The target was a Sinorhizobium protein containing a Gfo/Idh/MocA-like oxidoreductase N-terminal domain. Its site comprised a β-strand and the largely nonpolar surfaces flanking it.

Target sequence, possibly a single domain: MTMTKAKIGIVGTGFIATILAPQIQSSKKARLDAVSSRTLAKAESFVANYPGAIAVEGADQLIARDDVDAVYIATPTSAKEDVASRALTAGKHVLIEKPLHSAASFKRLSALARQKASC

Starting minibinder, 84 residues: SEMYVLLDISDPKSPEDRYLLAVSSGPEYTVIVRPDGPDHVEVALYDEKGRKRASRRVPASVINGSEFAAYLEAKGLVEELEAQ

All structures and binding outcomes described here were computed, not measured. Initially, the binder's first strand paired with target V94 and I96, its second strand lay against target F106, and its helix covered target Y72 and L95. Each step altered the current lead, the best design up to that point.

The D8E+Y71Q swaps were predicted to reduce affinity. Binder D8, in the first strand, had sat near the like-charged target E97, while helix residue Y71 rested on target L95. The variant could not be placed reliably. Keeping the negative charge while removing an aromatic contact may have been costly, but the effects were not separated.

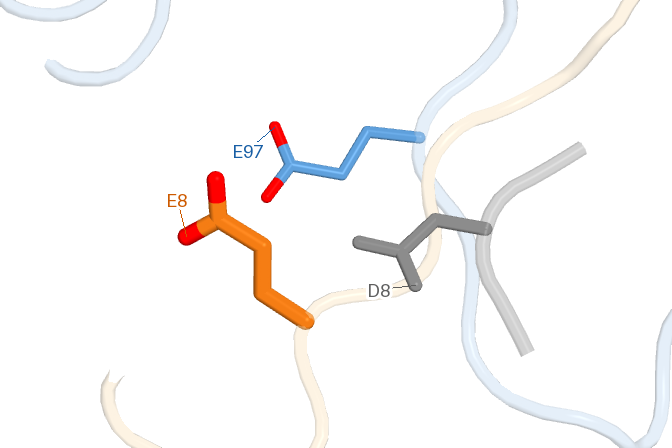
D8E overlaid on the earlier pose near target E97, with the old side chain gray, the new one orange and the target blue. In every panel, a dashed line is a polar contact in that particular model; the text counts only contacts that most of the models share.

Following L7Q+E67V, the complex showed improved modelled binding, and this variant became the current lead. In the first strand, binder Q7 kept target F106 and exchanged I96 for H101. In the helix, V67 gave up a hydrogen bond to target Y72 but lay against both Y72 and E97. Relief of repulsion from E97 was a plausible contributor, although neither swap was tested alone.

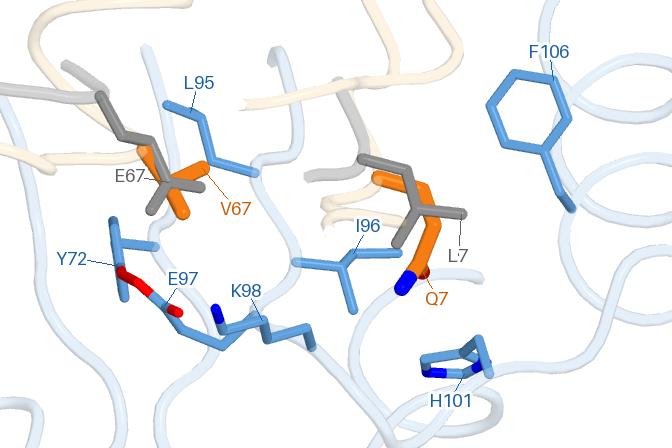
L7Q+E67V with target Y72, I96, E97, H101 and F106.

With L20F, the binder was computed to bind more weakly than the current lead. Its second-strand leucine had touched target F106. No dependable pose emerged for the phenylalanine, so crowding by the larger ring remained a conjecture.

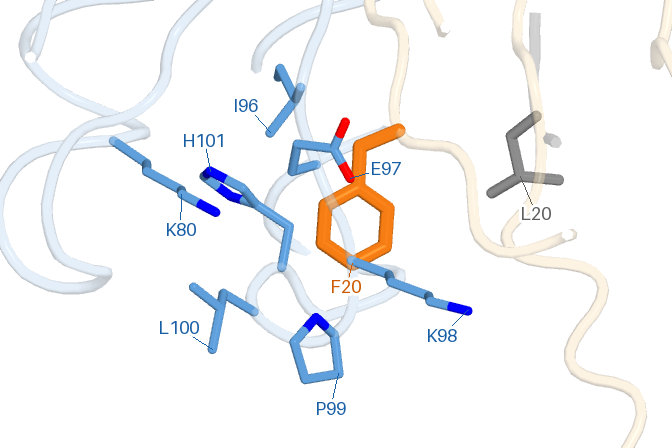
Binder L20F overlaid on the earlier pose, near target I96, L100 and H101.

The binder with V67P was expected to bind more avidly and was carried forward. Proline retained target Y72 and traded E97 for target L20. Elsewhere, binder L6 reached target L95, Q7 reached target L100, and the S10 backbone hydrogen-bonded to target K98. Proline often suits the start of a helix, and its compact ring may have seated the binder better.

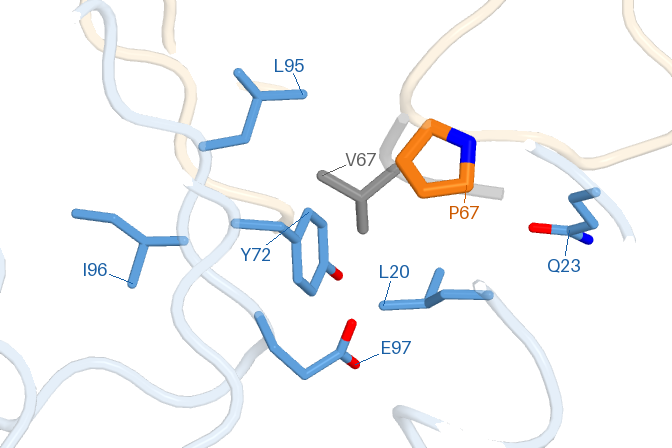
V67P among target L20, Y72, L95 and E97.

The Y71H swap compromised predicted affinity. Histidine still met target L95, but binder L6 lost that residue, and P67 lost target L20 and Y72. A smaller, more polar ring probably supported this nonpolar patch less well.

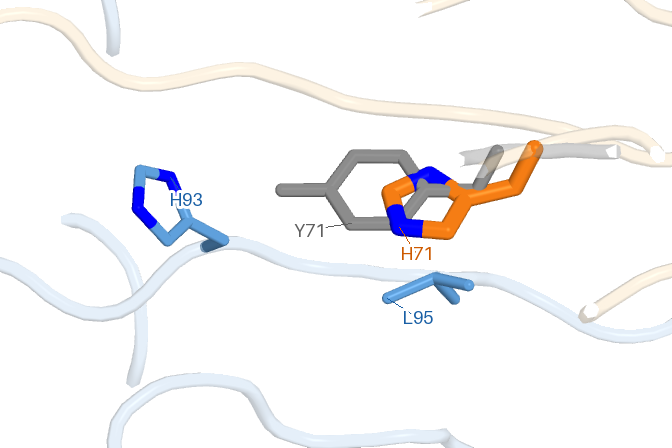
Y71H beside target H93 and L95.

After D8Y+E28F, modelled binding was severely impaired. Binder Y8 kept the backbone hydrogen bond to target I96 but no longer touched K98. Loop residue E28 had formed a salt bridge with target K107 and a hydrogen bond to S110, whereas F28 simply lay against target F106, S110 and R114. The lost polar pairings may have mattered, though either swap could have been responsible.

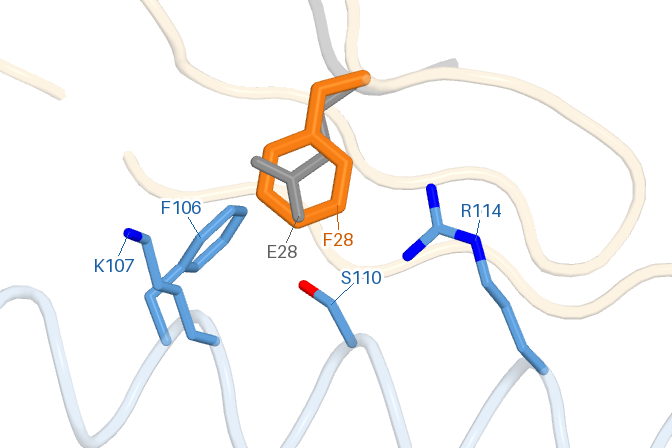
E28F with target F106, K107, S110 and R114.

Evaluation of M3Y+V23Q gave a binder predicted to bind far more weakly than the current lead. Loop residue M3 had contacted target L88, G91, A113 and K116, of which tyrosine kept only G91 and K116. Binder position 23, in the second strand, grazed target R114 before and after. This suggested, without isolating it, that flexible methionine fitted better than a rigid ring.

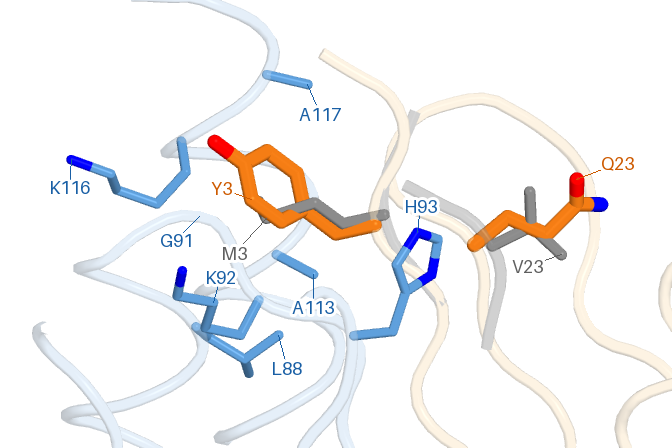
M3Y+V23Q near target L88, G91, A113 and K116.

The binder with A22M+V23W was expected to bind much less avidly. In its second strand, A22 had fitted against target F106 and S110, while V23 only brushed target R114. The larger pair may have lacked room, but the pose was too uncertain to tell.

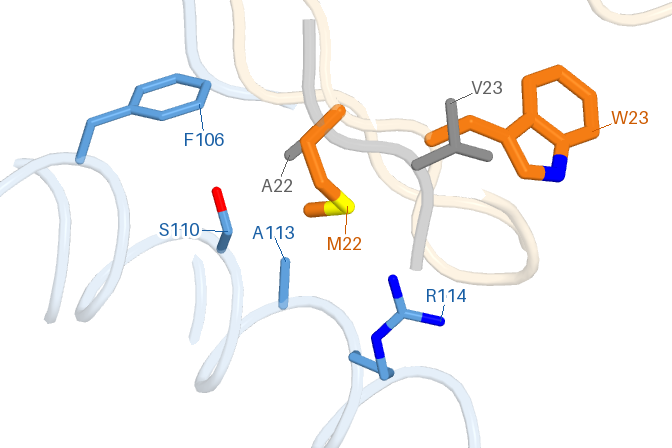
A22M+V23W with target F106, S110, A113 and R114.

The S24I swap sharply lowered predicted affinity. This binder loop serine had rested on target A113 and made a backbone hydrogen bond to R114. A bulky, branched side chain might obstruct so close an approach, although no reliable pose was available to confirm it.

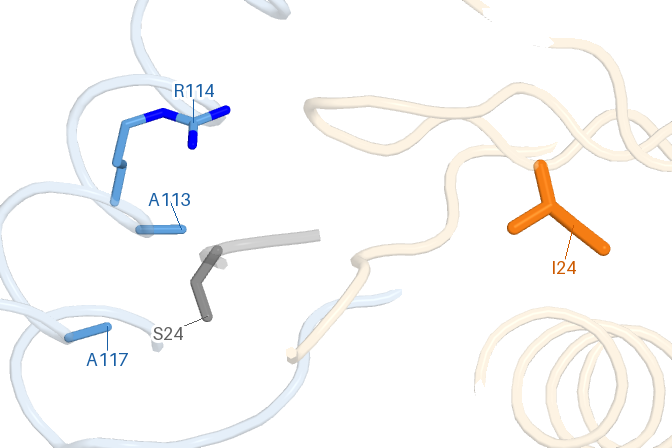
S24I overlaid on the earlier pose beside target A113, R114 and A117.

Following L6F, computed binding improved, and the swap was kept. Like leucine, this first-strand phenylalanine made backbone hydrogen bonds with target V94 and I96 and leaned on L95. Binder V5 gained target L109, while S10 lost its bond to target K98 and P67 lost target L20. These mixed changes did not clearly explain the gain.

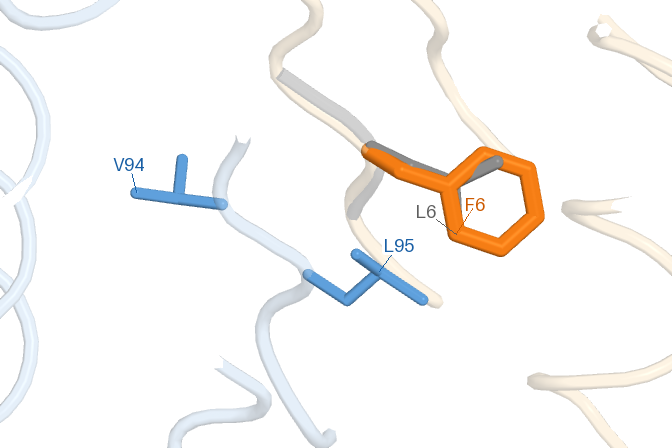
L6F beside target V94 and L95.

With E73D, the binder was predicted to bind about as strongly as the current lead, which stayed in place. The shorter helix side chain lost the salt bridge to target K29 and found no stable replacement, implying that this pairing contributed little.

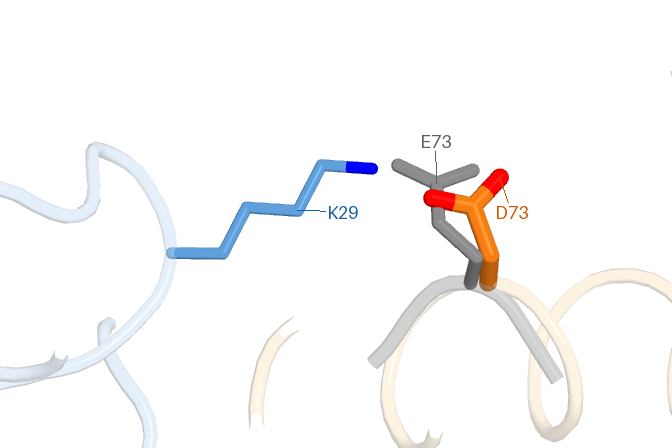
E73D near target K29.

The binder with E2N+Y71F was expected to bind more avidly and became the current lead. Loop position 2 only skimmed target H93 in either form, while F71 added target H93 to the existing L95 contact. Binder E28 gained a salt bridge to target R114, and the S10 and P67 contacts returned, although hydrogen bonds to target Q23, H93 and R114 were lost. Removing the hydroxyl may have suited the nonpolar surface, but a role for E2N could not be excluded.

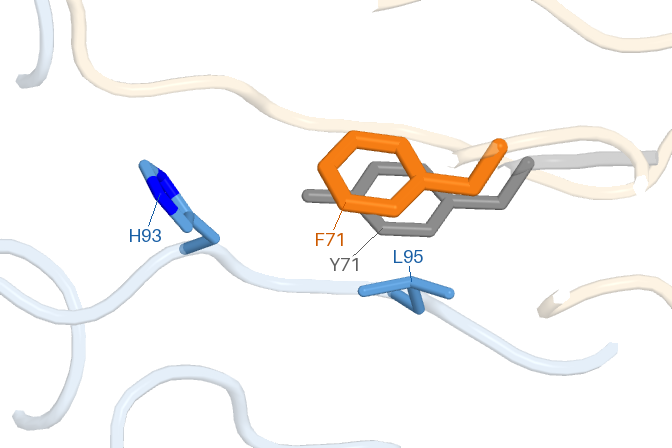
Y71F against target H93 and L95.

The P67F swap greatly weakened predicted affinity. The ring touched target Y72, L95, I96 and E97 but left target L20. Meanwhile, binder F6, D8 and F71 lost their contacts with target L95, K98 and H93, respectively. The large side chain appeared to make room at its neighbours' expense.

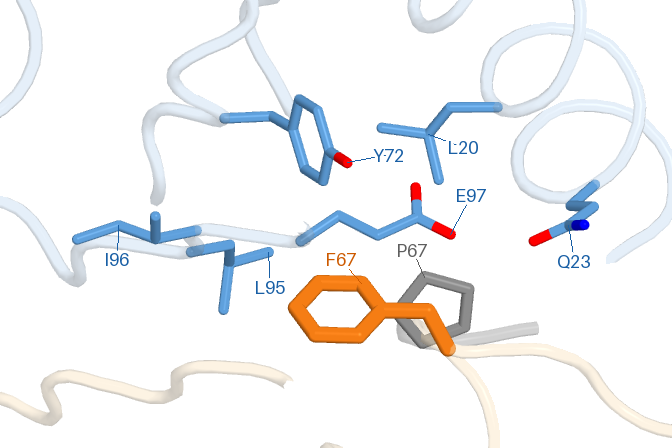
P67F among target L20, Y72, L95, I96 and E97.

After F68V, the complex showed stronger modelled binding, and the swap was carried forward. This helix valine kept target I8, L20, I24 and L95 while releasing Y72. The backbone of binder N64 gained a hydrogen bond to target Q23, though E28 lost its bridge to target R114. A smaller aliphatic group may have let the helix settle more comfortably.

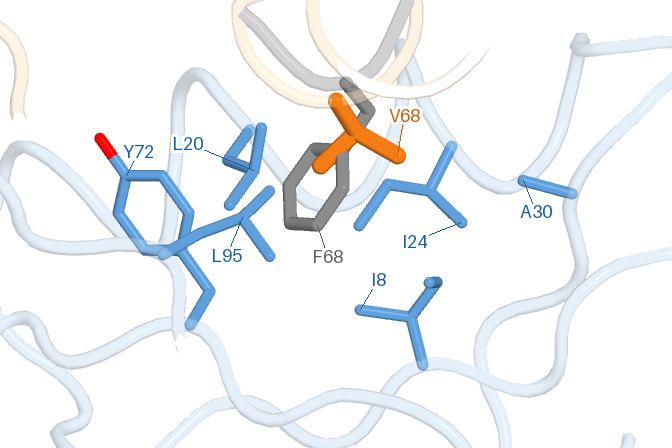
F68V with target I8, L20, I24, Y72 and L95.

Evaluation of P67I gave weaker predicted binding than the current lead. Isoleucine retained target L20 and Y72 and added L95, so the local contacts did not account for the decline. As in the comparison with valine, proline's shape or backbone constraint seemed preferable.

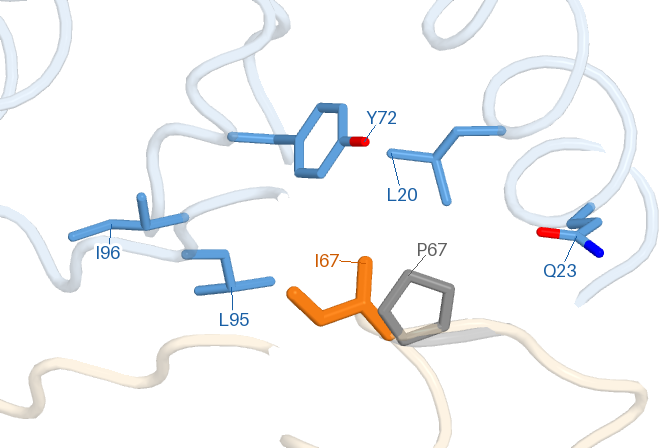
P67I near target L20, Y72 and L95.

The binder with V68I was expected to bind about as avidly as the current lead, so valine stayed. Isoleucine kept target I8, L20 and I24 and exchanged L95 for Y72. This hydrophobic patch apparently accepted either branched side chain.

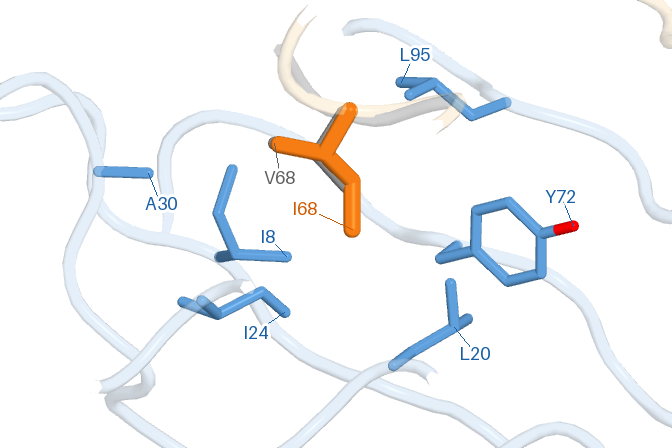
V68I among target I8, L20, I24, Y72 and L95.

The F6L swap left predicted affinity essentially unchanged and was not adopted. Leucine preserved the backbone pairing with target V94 and I96 and the contact with L95. Phenylalanine's earlier advantage may have depended on surroundings that had since changed, including binder positions 68 and 71.

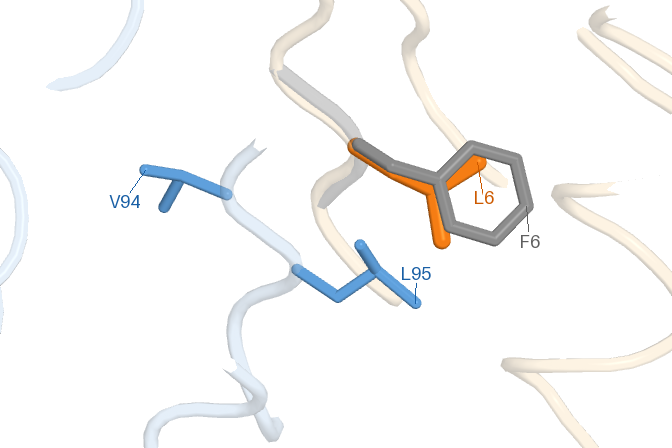
F6L beside target V94 and L95.

Following F71W, modelled binding was about the same, and phenylalanine was retained. Tryptophan kept target H93 and L95 and extended to A70, suggesting room for a larger ring but little reward for it.

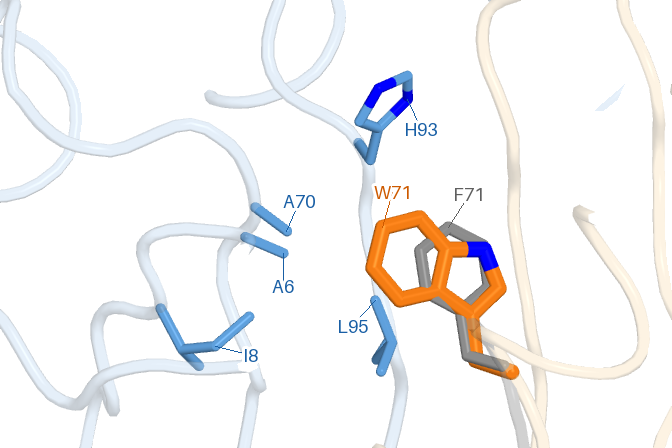
F71W with target A70, H93 and L95.

The best design overall carried E2N+L6F+L7Q+E67P+F68V+Y71F. It had a confidently modelled interface and was predicted to bind far better than the starting design.

Final sequence: SNMYVFQDISDPKSPEDRYLLAVSSGPEYTVIVRPDGPDHVEVALYDEKGRKRASRRVPASVINGSPVAAFLEAKGLVEELEAQ

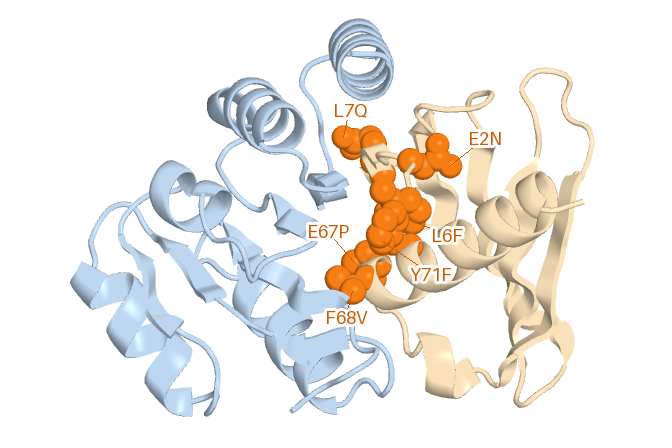
The final complex, with the target pale blue, the binder pale orange and side chains that differ from the start as orange spheres.

Overall, the predictions favored a binder whose first strand paired with target V94 and I96 through the backbone of positions 4, 6 and 8, with phenylalanine or leucine at 6. On the binder helix, they favored proline at 67 against target L20 and Y72, valine or isoleucine at 68 against target I8, L20 and I24, and phenylalanine or tryptophan at 71 over target H93 and L95. On the other flank, the preferred binder kept flexible M3, leucine at 20, small residues at 22 and 24, and E28 paired with target K107, although the evidence for 3, 22 and 28 came only from double swaps. The salt bridge to target K29 appeared dispensable. The predictions argued against histidine at binder position 71 and added bulk at 20, 24 or 67, even where a larger side chain touched more of the target.